Q: The target is the lipoyl-binding domain of glycine cleavage system H protein from Dinoroseobacter shibae: TATIGITKHAAEQLGEVVFIELQPEGETFVKGDEIGVVESVKAASDIFAPVTGEILEANAALVETPAELNEDPEGNSWLYKIK

The starting antibody Fv, numbered sequentially along each chain, is: VH: QVQLLQSGAELVRPGSSVKISCKASGYTFTSHSMHWVKQRPGQGLEWIGQIHISLKSTHYNGNFRDKATLTADKSSSTAYMHLSSLTSEDSAVYFCARYDTEYRALDYWGQGTLVTVSA VL: DIQMTQSPASLSVSVGETVTITCRASENILGLLIWYQQKQGKSPQLLVYAADNLADGVPSRFSGSGSGTQYSLKINSLQSEDFGSYYCQHYYGPVMTFGAGTKLEIK

Computed backbone of the complex, before any changes:
């Protein structure tokens, strides 16, 4: 399994995050597919799959509190766990 | 040029349902979310919800969560709104509108579909 | 959900006057505010995005401003074609509610 997130640099470039859209668990994707959206005060950005896989878990807590992506982007603010 | 063409006016009875279509052309349908807006006669705009075509996800105004269902058909570039259990309060013009990710606003609107719920 | 309180509900004004319409959000929306114009019998049209940026083709007599919870649309030197209804909308989050609207009538 693997964990998908964004880098601290990417989180800083986005600015304050206000909305995150994630795909539901069980969805499959190929490398390069759009798998989510992050919206901030500055911009809306698509999240693309870095590898082919299946979503085991989407971080629902992060969707409820999007600003946490800016605060701990490489720790507890992961987007997906995949296989 | 971007166009959103909605289905024609509906006259329906209370308790029934209706499905309104919104056919998109002039842009890549899956690259934008589609929003739906209600306007009762002489009243303001009320946001119903949105559907993200590519991610197949929806978000609704809480007042419409049990009233409206948003779907889309990628092959025909058409978004749909299904309204259930109709009452006289559902009589309104319904608009579809495209969400533009650069402006982050509803930049193109359909012509509106009048729904009249009458006994 | 964030509630948008728009005022006034209506205005009767003469051509050439300056008009200000306000919109207050129930919580900080960080400048994520849009204004639309709707002429009678027509679909709404985008007027201002991101609180203070004019959409293409919008005359410079229109301006948007505000931050936090307080936002305004100003129309300098009102023209006859400016009558109609005006709506604010926030886009802070996936639920994007409108204000109740302001009807602008020619006196």

A: All structures and binding effects here are computed, not measured.

Q: Is binding predicted to be tighter or looser after heavy-chain p.Ser54Ala with light-chain p.Gly93Val?

A: Much looser. Ser54 in CDR-H2 hydrogen-bonds to target Glu34, while Gly93 in CDR-L3 grazes target Val18 and Phe19. Alanine lacks the hydroxyl and valine may crowd the surface, but the mutant cannot be reliably placed, and either could be responsible. The starting antibody remains the working design.

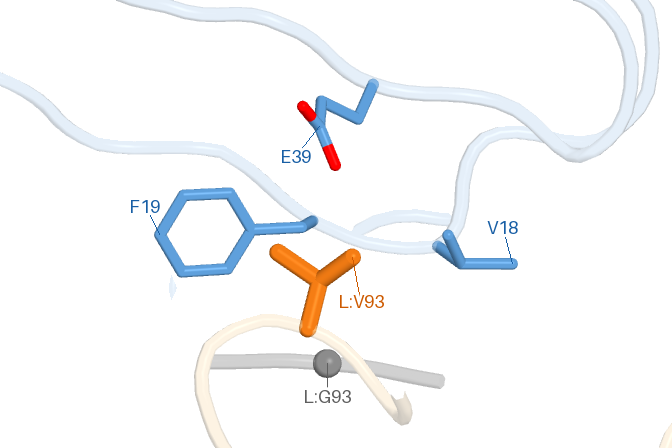
Light-chain p.Gly93Val near target Val18, Phe19 and Glu39, with old side chains gray, new ones orange and target residues blue. Dashes in these pictures mark polar contacts in a single prediction; the text counts only contacts that most of the models share.

Q: Is it correct to say that the heavy-chain p.Tyr99Asp mutant outperforms the working design in predicted binding?

A: Incorrect; it underperforms badly and is dropped. Tyr99 in CDR-H3 hydrogen-bonds to target Glu39. No dependable pose emerges, but aspartate is shorter and would probably repel that glutamate.

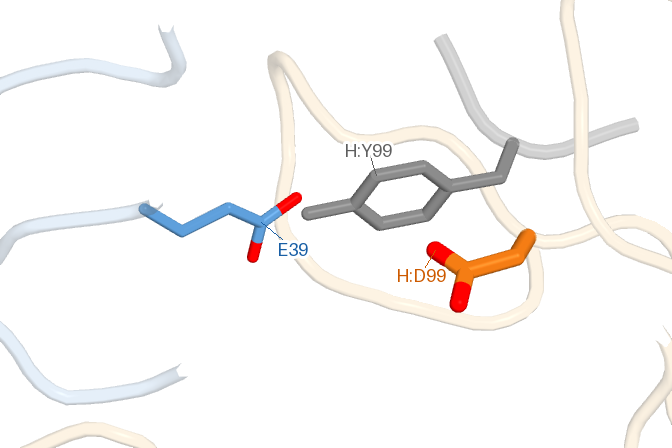
Heavy-chain p.Tyr99Asp beside target Glu39.

Q: Suppose someone swapped in heavy-chain p.Arg104Gly and light-chain p.Leu30Phe. Would that be a predicted upgrade?

A: No, a steep downgrade, so neither stays. Arg104 in CDR-H3 forms a salt bridge with target Glu39, hydrogen-bonds to the backbone of Ser40 and Val41, and touches Ala43. Leu30 in CDR-L1 rests against target Glu16 and Val41. The mutant's placement is uncertain; losing arginine's polar network is a plausible cause, though the bulkier phenylalanine may contribute.

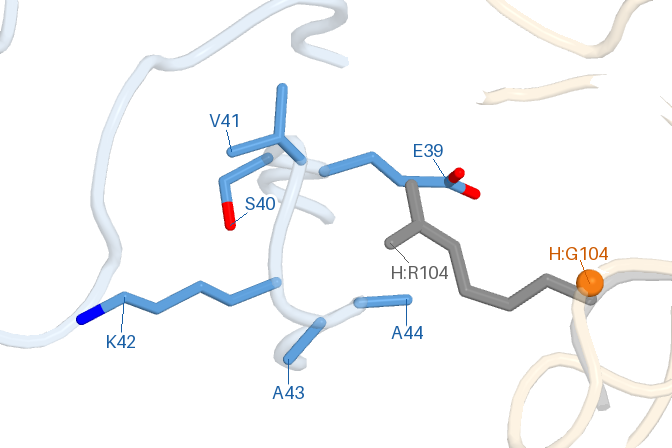
Heavy-chain p.Arg104Gly, overlaid on the earlier pose, near target Glu39 through Ala44.

Q: Choose one label for the predicted effect of heavy-chain p.Leu55Asp with light-chain p.Leu32Tyr: beneficial, detrimental or neutral.

A: Strongly detrimental, and both are discarded. Leu55 in CDR-H2 nestles among target Glu21, Gln23, Glu34, Ile35 and Gly36, while Leu32 in CDR-L1 meets target Val18. Aspartate could be repelled by the glutamates and tyrosine could be too large, but no trustworthy complex is available to tell.

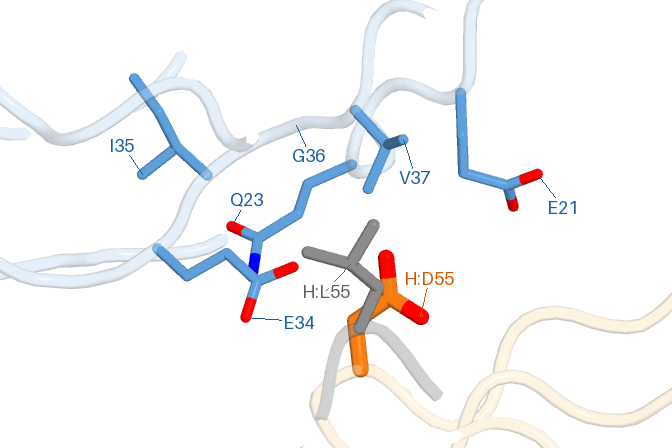
Heavy-chain p.Leu55Asp, overlaid on the earlier pose, near target Glu21, Gln23 and Glu34 through Val37.

Q: Is the target expected to be bound less tightly after heavy-chain p.His52Asn and p.Ser54Lys?

A: No, more tightly. In CDR-H2, His52 hydrogen-bonds to target Glu34 and touches Val37, whereas Asn52 hydrogen-bonds to target Glu21. Lys54 replaces serine's hydrogen bond to Glu34 with a salt bridge. Heavy-chain Leu55 loses touch with Glu34, and heavy-chain His59 loses its hydrogen bond to Glu21. The new pair seems to suit these acids better, though the credit cannot be divided. This becomes the working design.

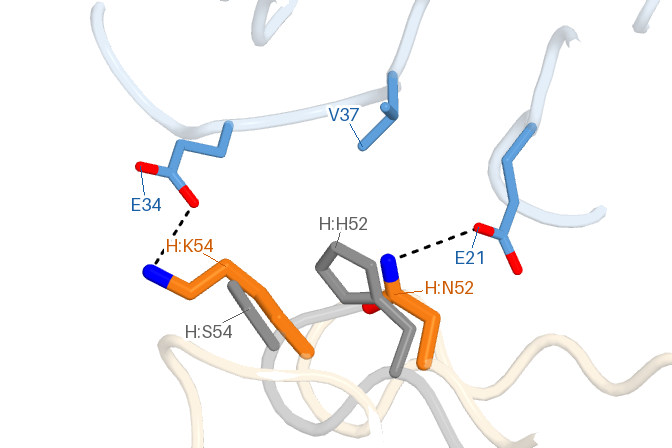
Heavy-chain p.His52Asn and p.Ser54Lys with target Glu21, Glu34 and Val37.

Q: Does the heavy-chain p.His59Val mutant bind less or more avidly than the working design in the predictions?

A: Less avidly, so histidine stays. His59 in CDR-H2 lies against target Phe19, while the shorter valine makes no lasting contact. Light-chain Met96 picks up Phe19, apparently without making up for the lost ring.

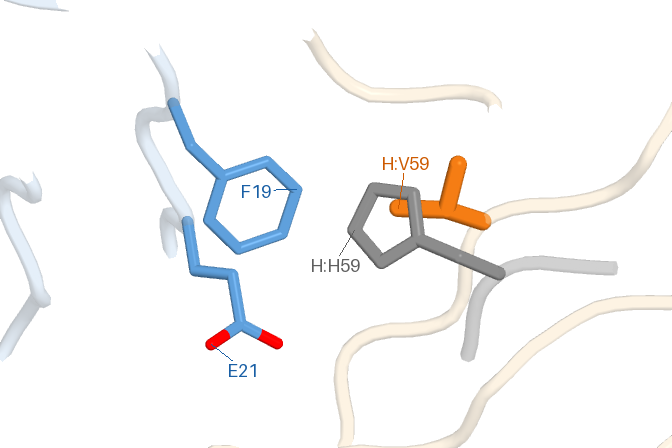
Heavy-chain p.His59Val near target Phe19 and Glu21.

Q: Tighter or looser modelled binding after heavy-chain p.Arg104Leu with light-chain p.Leu32Ile?

A: Far looser, and neither is kept. Leucine cannot reproduce Arg104's salt bridge to target Glu39 or its hydrogen bond to the Ser40 backbone. Isoleucine branches differently from Leu32, which touches target Val18. With no reliable pose, the arginine is the likelier loss, but it has not been changed alone.

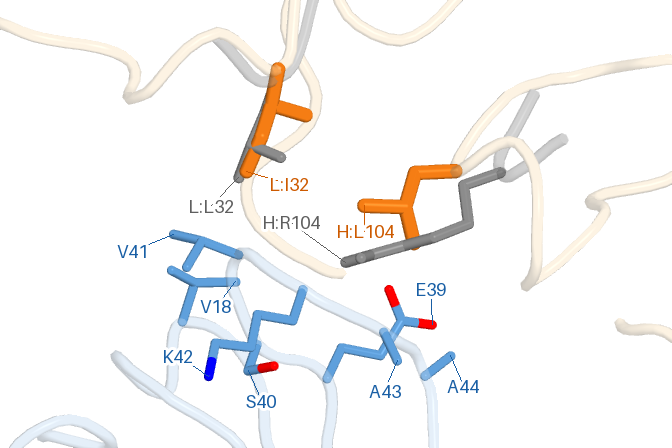
Heavy-chain p.Arg104Leu and light-chain p.Leu32Ile, overlaid on the earlier pose, with target Val18 and Glu39 through Ala44.

Q: Is it correct that heavy-chain p.Leu55Phe with light-chain p.Tyr92His is predicted to outperform the working design?

A: Incorrect; it falls far behind and is set aside. Leu55 fits against target Glu21, Gln23, Ile35 and Gly36, where a rigid ring may not. Tyr92 in CDR-L3 touches target Val18 and here hydrogen-bonds to Glu16, which histidine might not reach. The binding mode is unresolved, leaving both explanations open.

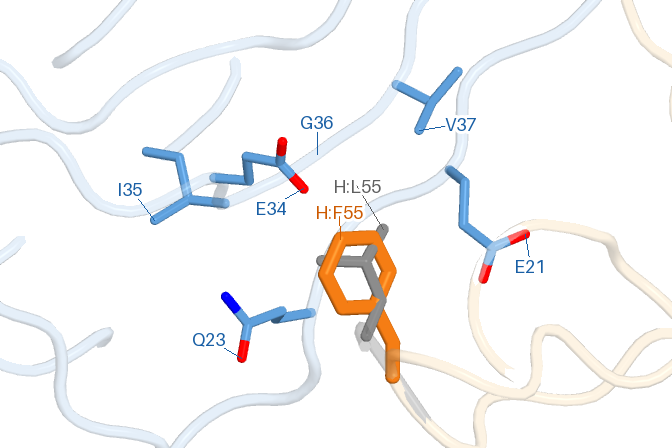
Heavy-chain p.Leu55Phe near target Glu21, Gln23 and Glu34 through Val37.

Q: Suppose someone swapped in light-chain p.Tyr91Arg. Would predicted binding get an upgrade?

A: Yes, an upgrade, and it joins the working design. Tyr91 in CDR-L3 has no persistent target contact, but arginine lies along target Phe19 and forms a salt bridge with Glu39. In the heavy chain, Arg104 gives up its own Glu39 bridge and its Ala43 contact. Meanwhile heavy-chain Gln50 gains a hydrogen bond to target Glu21, Tyr99 settles against Glu39, and Thr101 meets Ala44. Arginine's long, positive side chain probably suits a spot with both an aromatic ring and an acid.

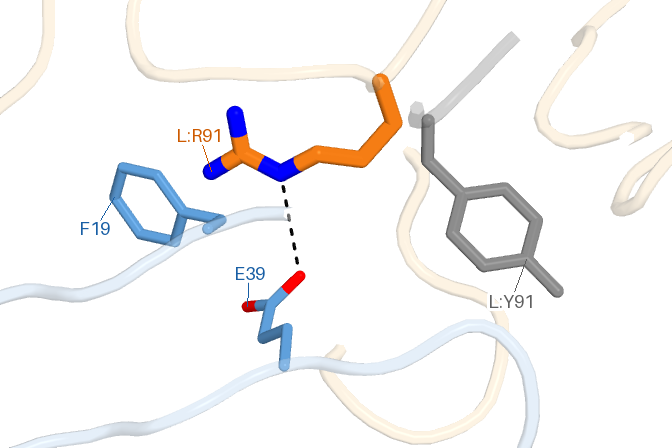
Light-chain p.Tyr91Arg with target Phe19 and Glu39.

Q: Which label fits the prediction for heavy-chain p.Thr101Arg with light-chain p.Pro94Met: beneficial, detrimental or neutral?

A: Beneficial, and both are carried forward. In CDR-H3, Arg101 keeps threonine's contact with target Ala44 and adds a salt bridge to Asp46. In CDR-L3, Pro94 touches target Phe19, whereas Met94 reaches Val63 and Glu64 on a target helix. The new charge pair, the wider footprint or both could explain the gain.

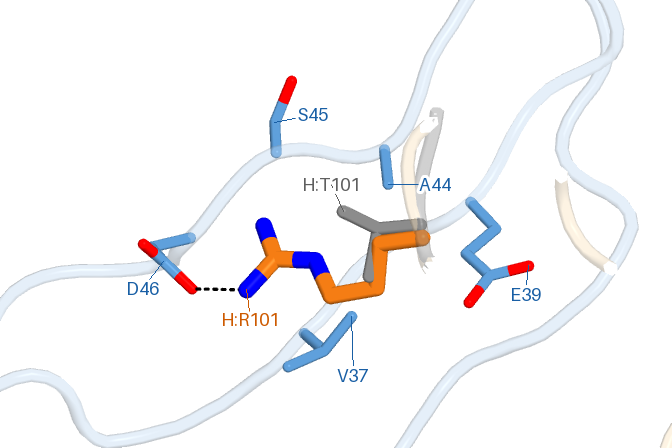
Heavy-chain p.Thr101Arg near target Val37, Glu39, Ala44, Ser45 and Asp46.

Q: Will the target be bound less tightly in the model after light-chain p.Leu30Ala?

A: No, about equally tightly, so the working design keeps leucine. Alanine retains the contact with target Val41 but loses Glu16. Light-chain Tyr92 now hydrogen-bonds to Glu16, and light-chain Leu32 reaches Val41. However, light-chain Gly93 loses a backbone hydrogen bond with target Val18, and light-chain Met94 leaves Val63. These shifts appear to cancel.

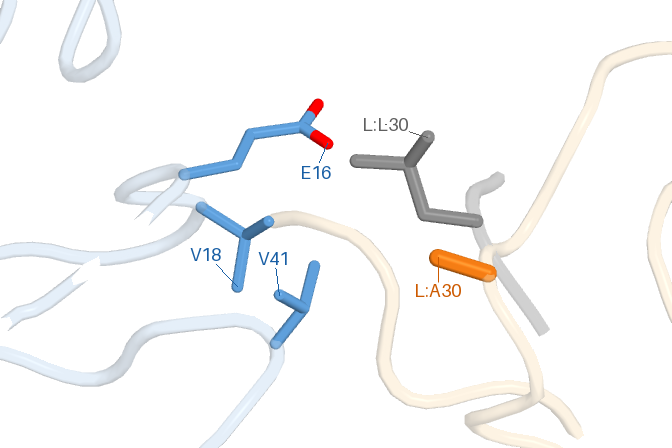
Light-chain p.Leu30Ala near target Glu16, Val18 and Val41.

Q: Is the mutant with heavy-chain p.Gln50Phe and p.Lys56Leu predicted to bind less or more avidly than the working design?

A: Less avidly, so both are dropped. In CDR-H2, Phe50 touches target Phe19 and Glu21 but cannot supply glutamine's hydrogen bond to Glu21. Leu56 forfeits lysine's salt bridge to target Glu27. Heavy-chain Leu55 also slips off Glu21, Ile35 and Gly36. A regained hydrogen bond from heavy-chain His59 to Glu21 and a light-chain Met94 contact with Phe19 seem insufficient compensation.

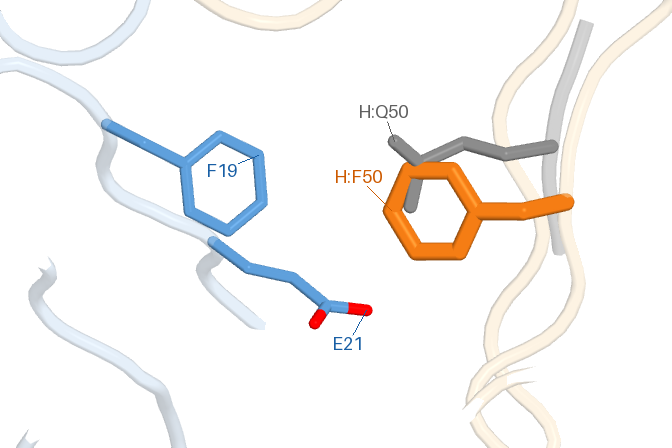
Heavy-chain p.Gln50Phe with target Phe19 and Glu21.

Q: Tighter or looser predicted binding after heavy-chain p.Leu55Asp alone?

A: Much looser, and leucine stays. Aspartate gives up leucine's seat among target Glu21, Gln23, Ile35 and Gly36, only brushing Leu22 and Gln23. Its heavy-chain neighbours suffer too: Lys54 no longer rests against target Glu34, Lys56 loses its Glu27 bridge, and His59 leaves Glu21. A negative charge in this acidic patch probably pushes the loop away.

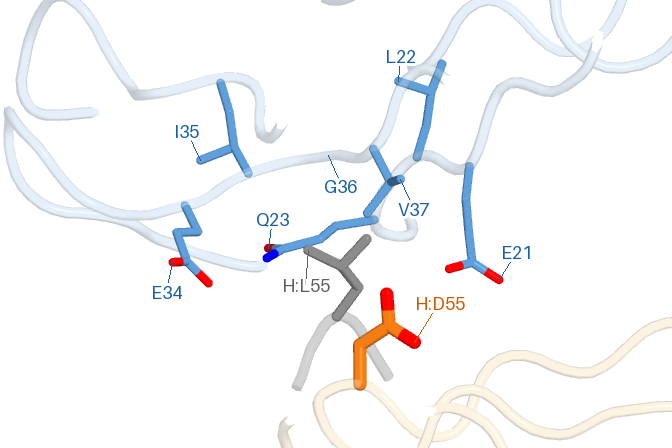
Heavy-chain p.Leu55Asp near target Glu21 through Gln23 and Glu34 through Val37.

Q: Is it correct to expect the heavy-chain p.Ser57Lys mutant to outperform the working design?

A: Incorrect; it is predicted to underperform and is not kept. Ser57 in CDR-H2 hydrogen-bonds to target Glu21. Lysine merely leans on that residue without a salt bridge, and heavy-chain His59 loses its Glu21 contact. Opposite charge apparently cannot replace a small, well-placed hydroxyl.

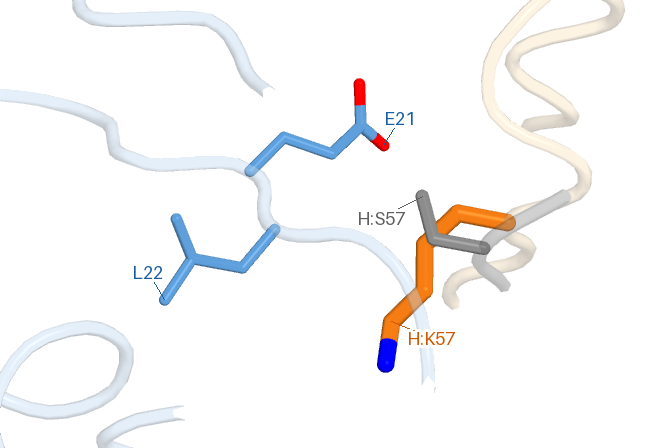
Heavy-chain p.Ser57Lys near target Glu21 and Leu22.

Q: Suppose someone swapped in light-chain p.Leu32Glu. Would that be an upgrade in computed binding?

A: No, a downgrade, so leucine stays. Glutamate still touches target Val18, but a charge probably suits that nonpolar partner poorly. Heavy-chain Arg104 gains contact with target Val41, and light-chain Leu30 and Tyr92 reach target Val18 and Pro66, respectively. Yet heavy-chain Leu55, Lys56 and His59 lose target Gln23, Glu27 and Glu21, suggesting the antibody shifts.

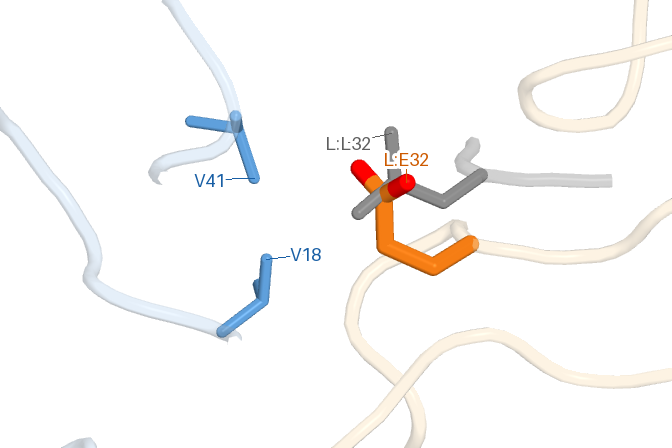
Light-chain p.Leu32Glu near target Val18 and Val41.

Q: Which design is best overall?

A: The one carrying heavy-chain p.His52Asn, p.Ser54Lys and p.Thr101Arg with light-chain p.Tyr91Arg and p.Pro94Met. It is predicted to bind far better than the start, with moderate confidence in its interface: VH: QVQLLQSGAELVRPGSSVKISCKASGYTFTSHSMHWVKQRPGQGLEWIGQINIKLKSTHYNGNFRDKATLTADKSSSTAYMHLSSLTSEDSAVYFCARYDREYRALDYWGQGTLVTVSA VL: DIQMTQSPASLSVSVGETVTITCRASENILGLLIWYQQKQGKSPQLLVYAADNLADGVPSRFSGSGSGTQYSLKINSLQSEDFGSYYCQHRYGMVMTFGAGTKLEIK

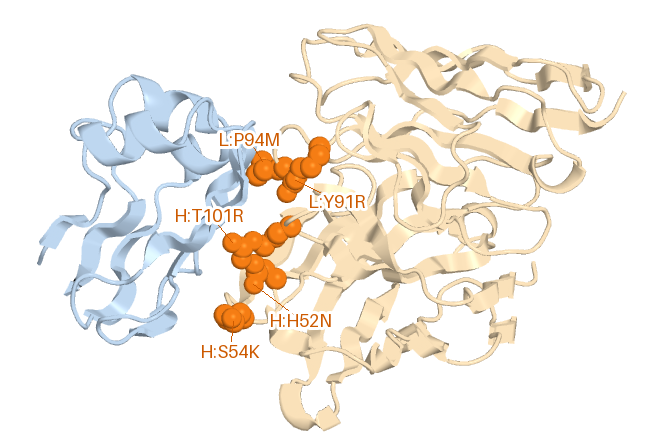
The whole final complex, with the target pale blue, the antibody pale orange and side chains that differ from the start as orange spheres.

Q: What does this target want from a binder?

A: The predictions favor positive side chains that reach its acids: heavy-chain Lys54, Lys56 and Arg101 for target Glu34, Glu27 and Asp46, and light-chain Arg91 for Glu39. They favor neutral hydrogen-bond donors around target Glu21, namely heavy-chain Gln50, Asn52 and Ser57. Heavy-chain Tyr99 bonds to Glu39, and heavy-chain Arg104 to the Ser40 and Val41 backbone.

They also favor close packing, with heavy-chain Leu55 by target Ile35 and Gly36, heavy-chain His59 on Phe19, light-chain Leu32 and Tyr92 on Val18, and light-chain Met94 against the helix. Light-chain position 30 tolerates alanine.

They disfavor acids at heavy-chain 55 or 99 and light-chain 32, valine at heavy-chain 59, lysine at heavy-chain 57 and, on the evidence of paired mutations only, removing heavy-chain Arg104.